Student: What does the starting design look like? The target is an HU family DNA-binding protein from Sphingomonadales: MNKNDLISAVADSSGLTRSDATKAVEGVFEAITGSLKKGDEVRLVGFGTFSVAKRKASTGRNPRTGEPMEIKASSQPKFKAGKGLKDAVN

The binder is a 73-residue minibinder: QSEFMMIFAAAALRRIVEIAREEEEGEEEEEDYDEETKKFFRNVAKDYDRMAKEDGGNPALLKLARAIKRRFQ

In silico complex, binder last:
């Protein structure tokens, strides 16, 4: 499912125009990303928790050459399904 | 990954649409929301209010924001 599919599903289920559904979808994305940028977890009870694992910049070894190399800081989104979602798919 | 964000957003939007319908129909729905879920939806309502103001007072977004606030205040 992509963003356009989600927008269409929202428009269909809510009766919103596609333009308004687009804005509704974007607002949810902004709420999610805004919270994650602050280091907060985003939780939807009955569904799951979305969070970010951060890796600090460090120095490692190039596995091909063995030479020191910089490992850049990175952020990795993580999702953990809640009980309700696990039950629904089992 | 962006796939997980999409799935989470889809679940949140489904709930928002349900809340808007329930508030419009005057239905009383009791759910146990934890504080993090309440905080998330309150943030969504703030985004909808801001976006509506930017869009000349978009009535659809104002309606959604109002419904969310009533449920999660």
């Amino acid at each position: 499912m992509n963003k356009n599919d989600l927008i269409s599903a929202v428009a269909d289920s809510s009766g919103l125009t596609r333009s308004d559904a687009t804005k509704a979808v974007e607002g949810v994305f902004e709420a999610i990303t805004g919270s994650l940028k602050k280091g907060d977890e985003v939780r939807l009870v009955g569904f799951g928790t979305f969070s970010v694992a951060k890796r600090k910049a460090s120095t490692g070894r190039n596995p091909r050459t063995g030479e020191p190399m910089e490992i850049k800081a990175s952020s990795q989104p993580k999702f953990k399904a809640g009980k309700g979602l696990k039950d629904a798919v089992n | 990954q962006s796939e997980f964000m999409m799935i989470f957003a889809a679940a949140a939007l489904r709930r928002i649409v349900e809340i808007a319908r329930e508030e419009e129909e005057g239905e009383e729905e009791e759910e146990d929301y934890d504080e993090e879920t309440k905080k998330f939806f309150r943030n969504v309502a703030k985004d909808y209010d801001r976006m509506a103001k930017e869009d000349g007072g978009n009535p659809a977004l104002l309606k959604l924001a109002r419904a969310i606030k009533r449920r999660f205040q």

Tutor: All structures and binding effects here are computed, not measured. The binder's first helix lays F4, M5, M6, F8 and L13 against hydrophobic target residues, including L6, V28, F29, I32, F47 and F50. Its second helix runs from the target's strand at V42 to L44 along the helix bearing A24 and A31. Its third reaches the target's D20 and K23.

Student: What happens with E36L?

Tutor: Computed binding goes up, and this becomes the running best. In the binder's second helix, E36 packs against the target's R43 without a salt bridge, and leucine keeps that contact. A nonpolar neighbour may suit the hydrocarbon stretch of arginine better.

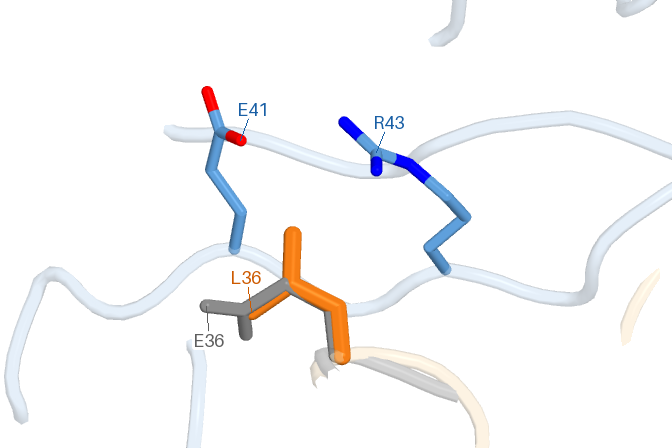
E36L beside the target's E41 and R43, with the old side chain gray, the new one orange and target residues blue. These views use one predicted model apiece and draw its polar contacts as dashes; the text goes by what most predictions agree on, which may be fewer bonds.

Student: And A10E/V17A, in the first helix?

Tutor: Predicted affinity is about the same, so neither is kept. E10 rests on the target's M1 and L6, which alanine only grazes, while A17 nearly loses valine's contact with the target's S14. The effects could be small or could cancel.

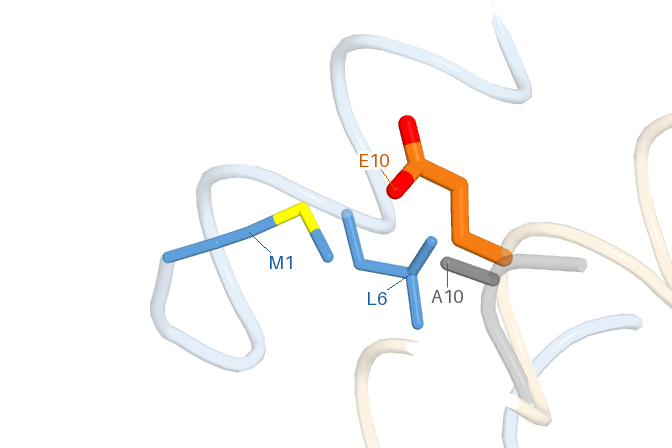
A10E with the target's M1 and L6.

Student: What about L13M?

Tutor: Computed binding hardly moves, and leucine stays. Methionine keeps the target's V10, A24, V25 and V28 but loses L6, which the binder's A10 picks up. This hydrophobic patch seems to accept either side chain.

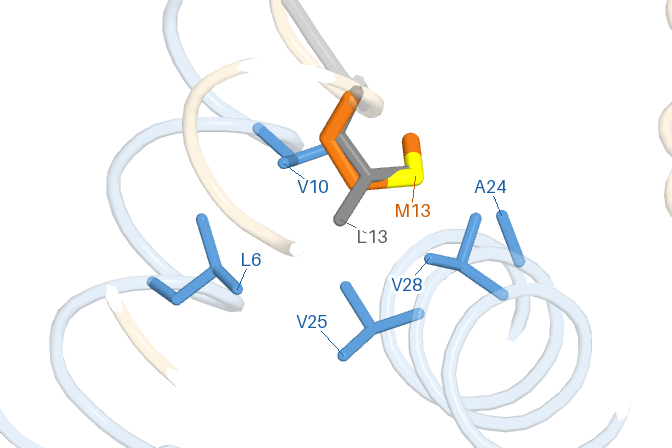
L13M among the target's L6, V10, A24, V25 and V28.

Student: What does D47N do?

Tutor: It leaves predicted affinity level and is not adopted. This second-helix aspartate touches the target's G27 and hydrogen-bonds to the backbone of A31, but sits near the similarly charged E30. Asparagine removes that repulsion and bonds to G27's backbone instead, perhaps an even trade.

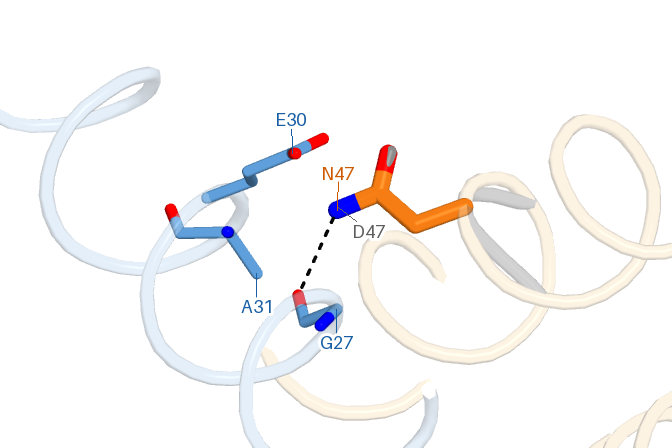
D47N near the target's G27, E30 and A31.

Student: How does L61W fare, in the third helix?

Tutor: Predicted affinity is lower, so it is dropped. Leucine lies against the target's K23. Tryptophan also reaches D20 and A24, but the binder's A60 loses D20. The bulky ring may displace its neighbour on this largely polar surface.

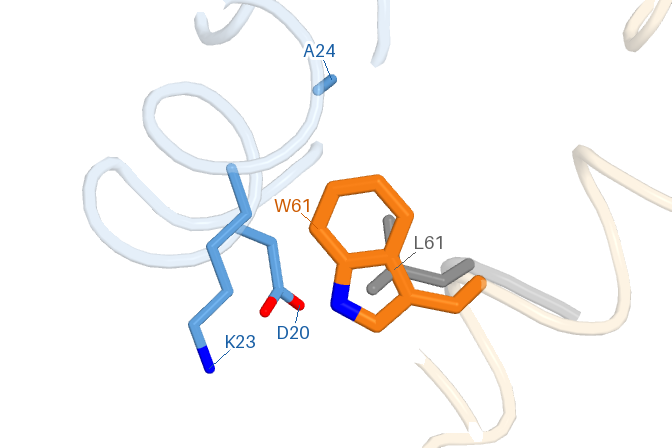
L61W against the target's D20, K23 and A24.

Student: What comes of M6R/L13K?

Tutor: Computed binding falls sharply, with no reliable bound arrangement, and the pair is discarded. In the running best, M6 covers the target's first residues plus L6 and F29, and L13 fills the patch around V25. Burying charges there is probably costly, though the mutations cannot be judged separately.

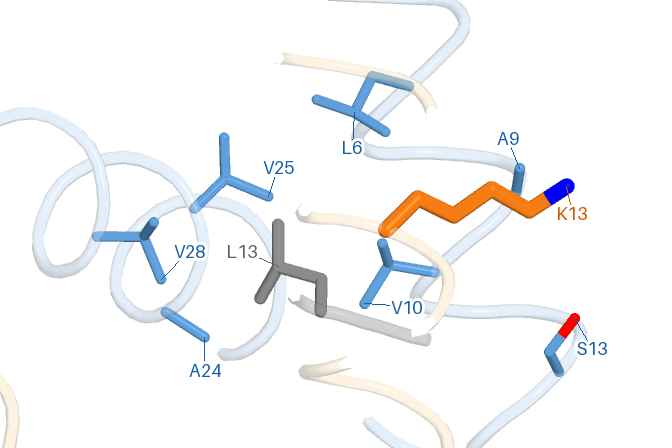
L13K with the target's L6, A9, V10, S13, A24, V25 and V28.

Student: And A10W?

Tutor: There is no real change in predicted affinity, so alanine remains. Tryptophan leans on the target's M1 and L6, as glutamate does. Extra contact at this spot apparently adds little.

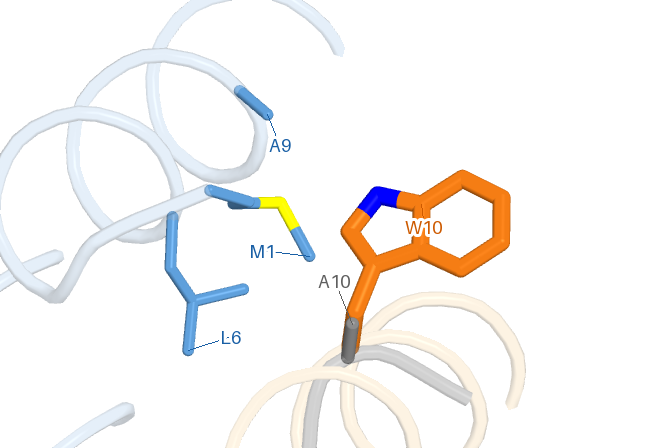
A10W beside the target's M1, L6 and A9.

Student: What about F8L, also in the first helix?

Tutor: Computed binding goes down, and phenylalanine stays. Its ring touches the target's I32, V42, R43, L44, F47 and F50, whereas leucine misses R43 and F47. The binder's I7 also loses F47, and its T37 loses L44 and a hydrogen bond to V45's backbone. The ring likely fills this pocket and steadies nearby contacts.

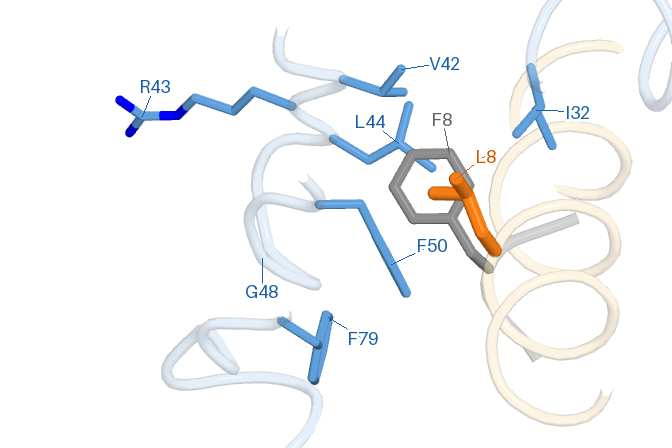
F8L among the target's I32, V42, R43, L44, G48, F50 and F79.

Student: What is the result of A11S?

Tutor: Predicted affinity holds steady, and the running best is unchanged. Both small side chains rest on the target's F47, and the hydroxyl finds no evident hydrogen-bond partner on the target.

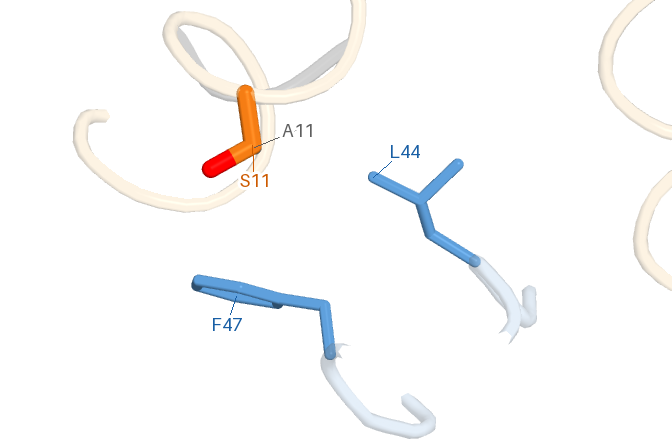
A11S near the target's L44 and F47.

Student: And K39E, in the second helix?

Tutor: Computed binding stays about where it is, so lysine remains. A salt bridge to the target's D40 gives way to a like-charge pairing, so the contacts do not explain the result. Water may screen these charges.

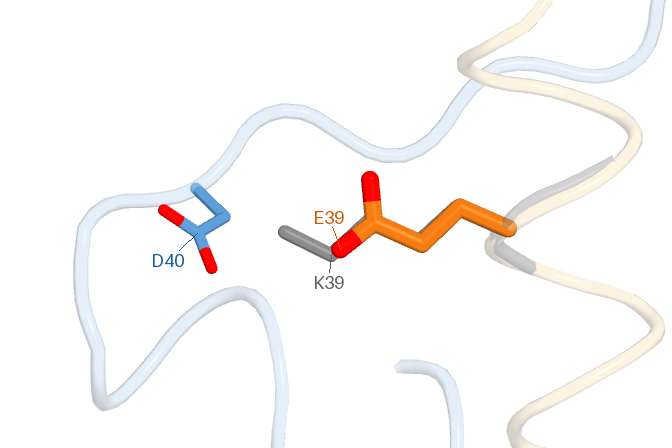
K39E next to the target's D40.

Student: How about Q1S/I7A?

Tutor: Predicted affinity is higher, and both join E36L in the running best. The binder's terminal Q1 only brushes the target's F50 and P77, and serine makes no lasting contact. In the first helix, A7 meets the target's F47 just as isoleucine does. These contacts offer no clear reason, and neither mutation can be credited alone.

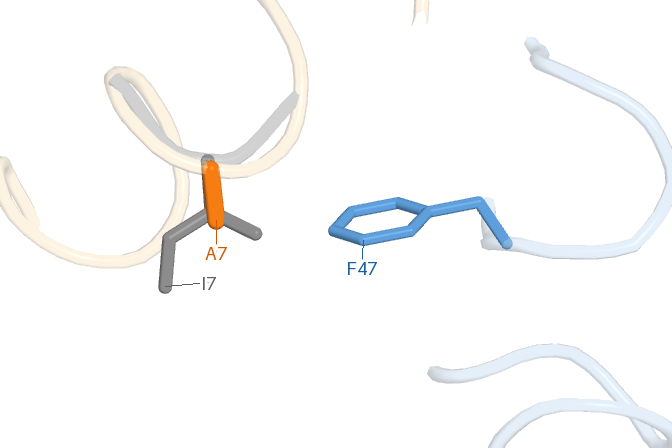
I7A against the target's F47.

Student: What does A12M do in that helix?

Tutor: Computed binding drops, so it is left out. Alanine lightly touches the target's V28 and L44, and methionine presses on L44. The binder's Y33 and T37 lose their packing on the target's V45, although its D34 gains some, and its N43 loses a hydrogen bond to the target's S35. The longer side chain may push these neighbours out of place.

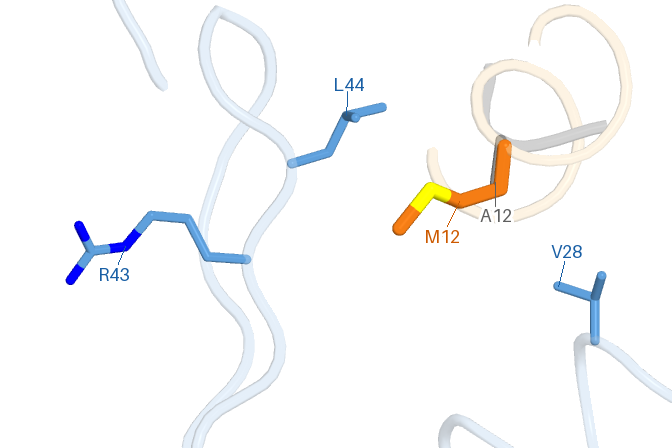
A12M with the target's V28, R43 and L44.

Student: And R50F/N58V?

Tutor: Predicted affinity is far lower, the complex has no dependable placement, and neither is kept. In the running best, second-helix R50 forms a salt bridge with the target's E30, and loop residue N58 hydrogen-bonds to the target's D20. Nonpolar replacements can do neither, but which loss matters more is unknown.

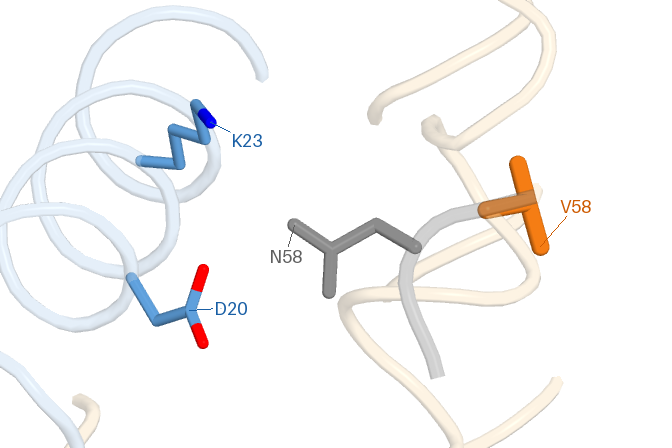
N58V laid onto the earlier design's pose, near the target's D20 and K23.

Student: What happens with A10L/F40H?

Tutor: Computed binding plunges, leaving the pose uncertain, and the pair is set aside. A10 makes only faint contact, while second-helix F40 nestles against the target's A31, I32 and V42. Polar histidine may suit that surface poorly, and position 10 tolerates other large residues, but this step does not isolate the cause.

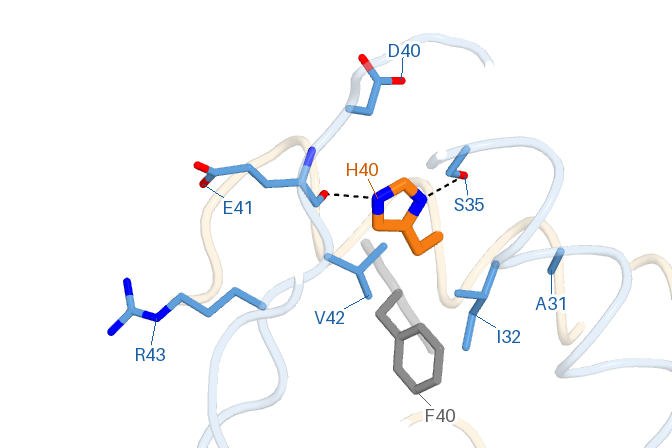
F40H with the target's A31, I32, S35, D40, E41, V42 and R43.

Student: What about V44I, a turn further along?

Tutor: Predicted affinity is essentially unchanged, so valine stays. Either residue sits on the target's V28, and with isoleucine the binder's A7 loses the target's F47. The added carbon brings no apparent benefit.

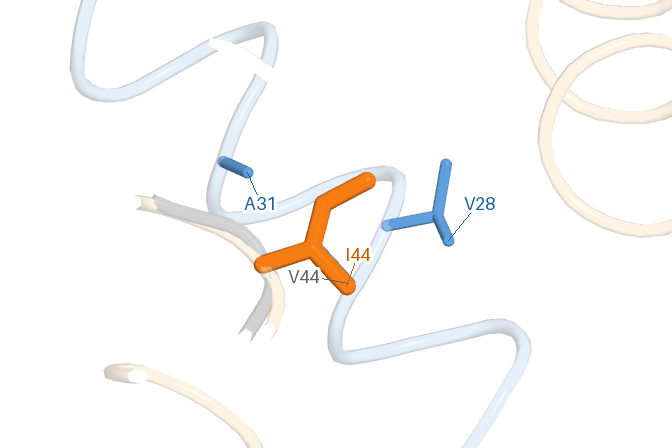
V44I beside the target's V28 and A31.

Student: How does D47N fare with Q1S/I7A in place?

Tutor: Again computed binding is about level, and aspartate remains. Asparagine exchanges packing on the target's G27 and A31, and the bond to A31's backbone, for a bond to G27's backbone. Relief from the target's E30 may offset those losses.

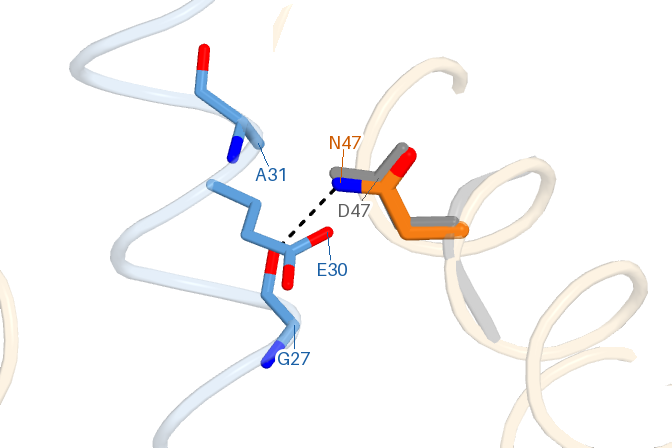
D47N with the target's G27, E30 and A31.

Student: And T37V/L64V?

Tutor: Computed binding goes down steeply, with no trustworthy pose, so neither carries forward. Second-helix T37 hydrogen-bonds to the target's backbone at R43 and V45, while third-helix L64 just skims the target's L16 and A24. Valine lacks threonine's hydroxyl, a plausible cause, but shortening L64 could also disturb the binder's fold.

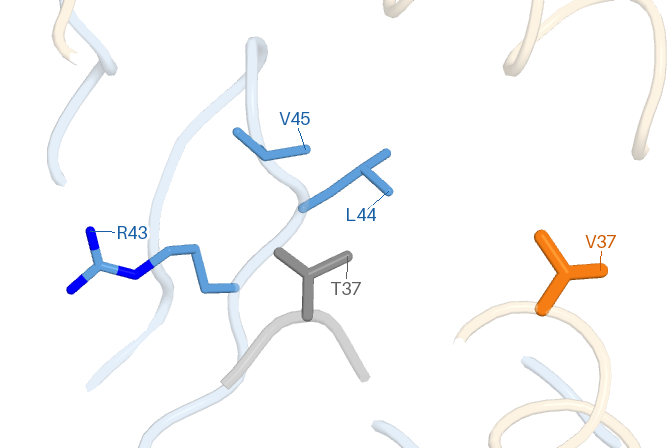
T37V laid onto the earlier design's pose, beside the target's R43, L44 and V45.

Student: Which design is best overall?

Tutor: Q1S/I7A/E36L, which has higher predicted affinity than the start and a confidently modelled interface: SSEFMMAFAAAALRRIVEIAREEEEGEEEEEDYDELTKKFFRNVAKDYDRMAKEDGGNPALLKLARAIKRRFQ

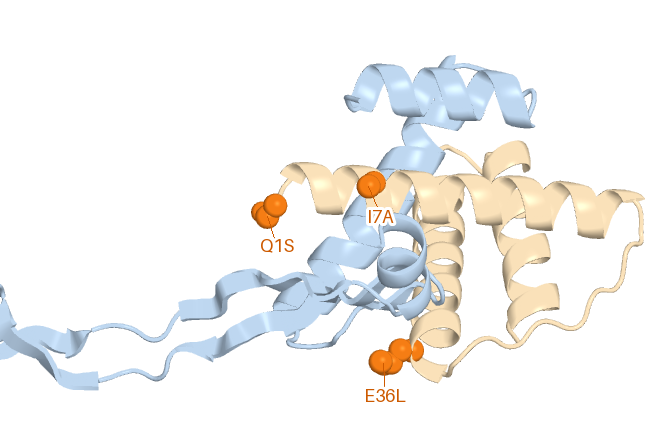
The final complex, with the target pale blue, the binder pale orange and side chains that differ from the start as orange spheres.

Student: So what does this target want from a binder?

Tutor: The predictions favor a hydrophobic core with polar partners around it. On the binder, that means aromatic F8 in the pocket by the target's F47 and F50, leucine or methionine at 13, a small residue at 12, and leucine over glutamate at 36. Alanine at 7 with serine at 1 is favored as a pair.

Steps with paired mutations suggest, less certainly, keeping M6 and F40 nonpolar, T37's hydroxyl at the target's backbone, and R50 and N58 facing the target's E30 and D20. Binder positions 10, 11, 39, 44 and 47 seem more forgiving. The predictions argue against shrinking F8, adding bulk at 12 or 61, putting charges into the hydrophobic patch, and replacing those polar partners with nonpolar side chains.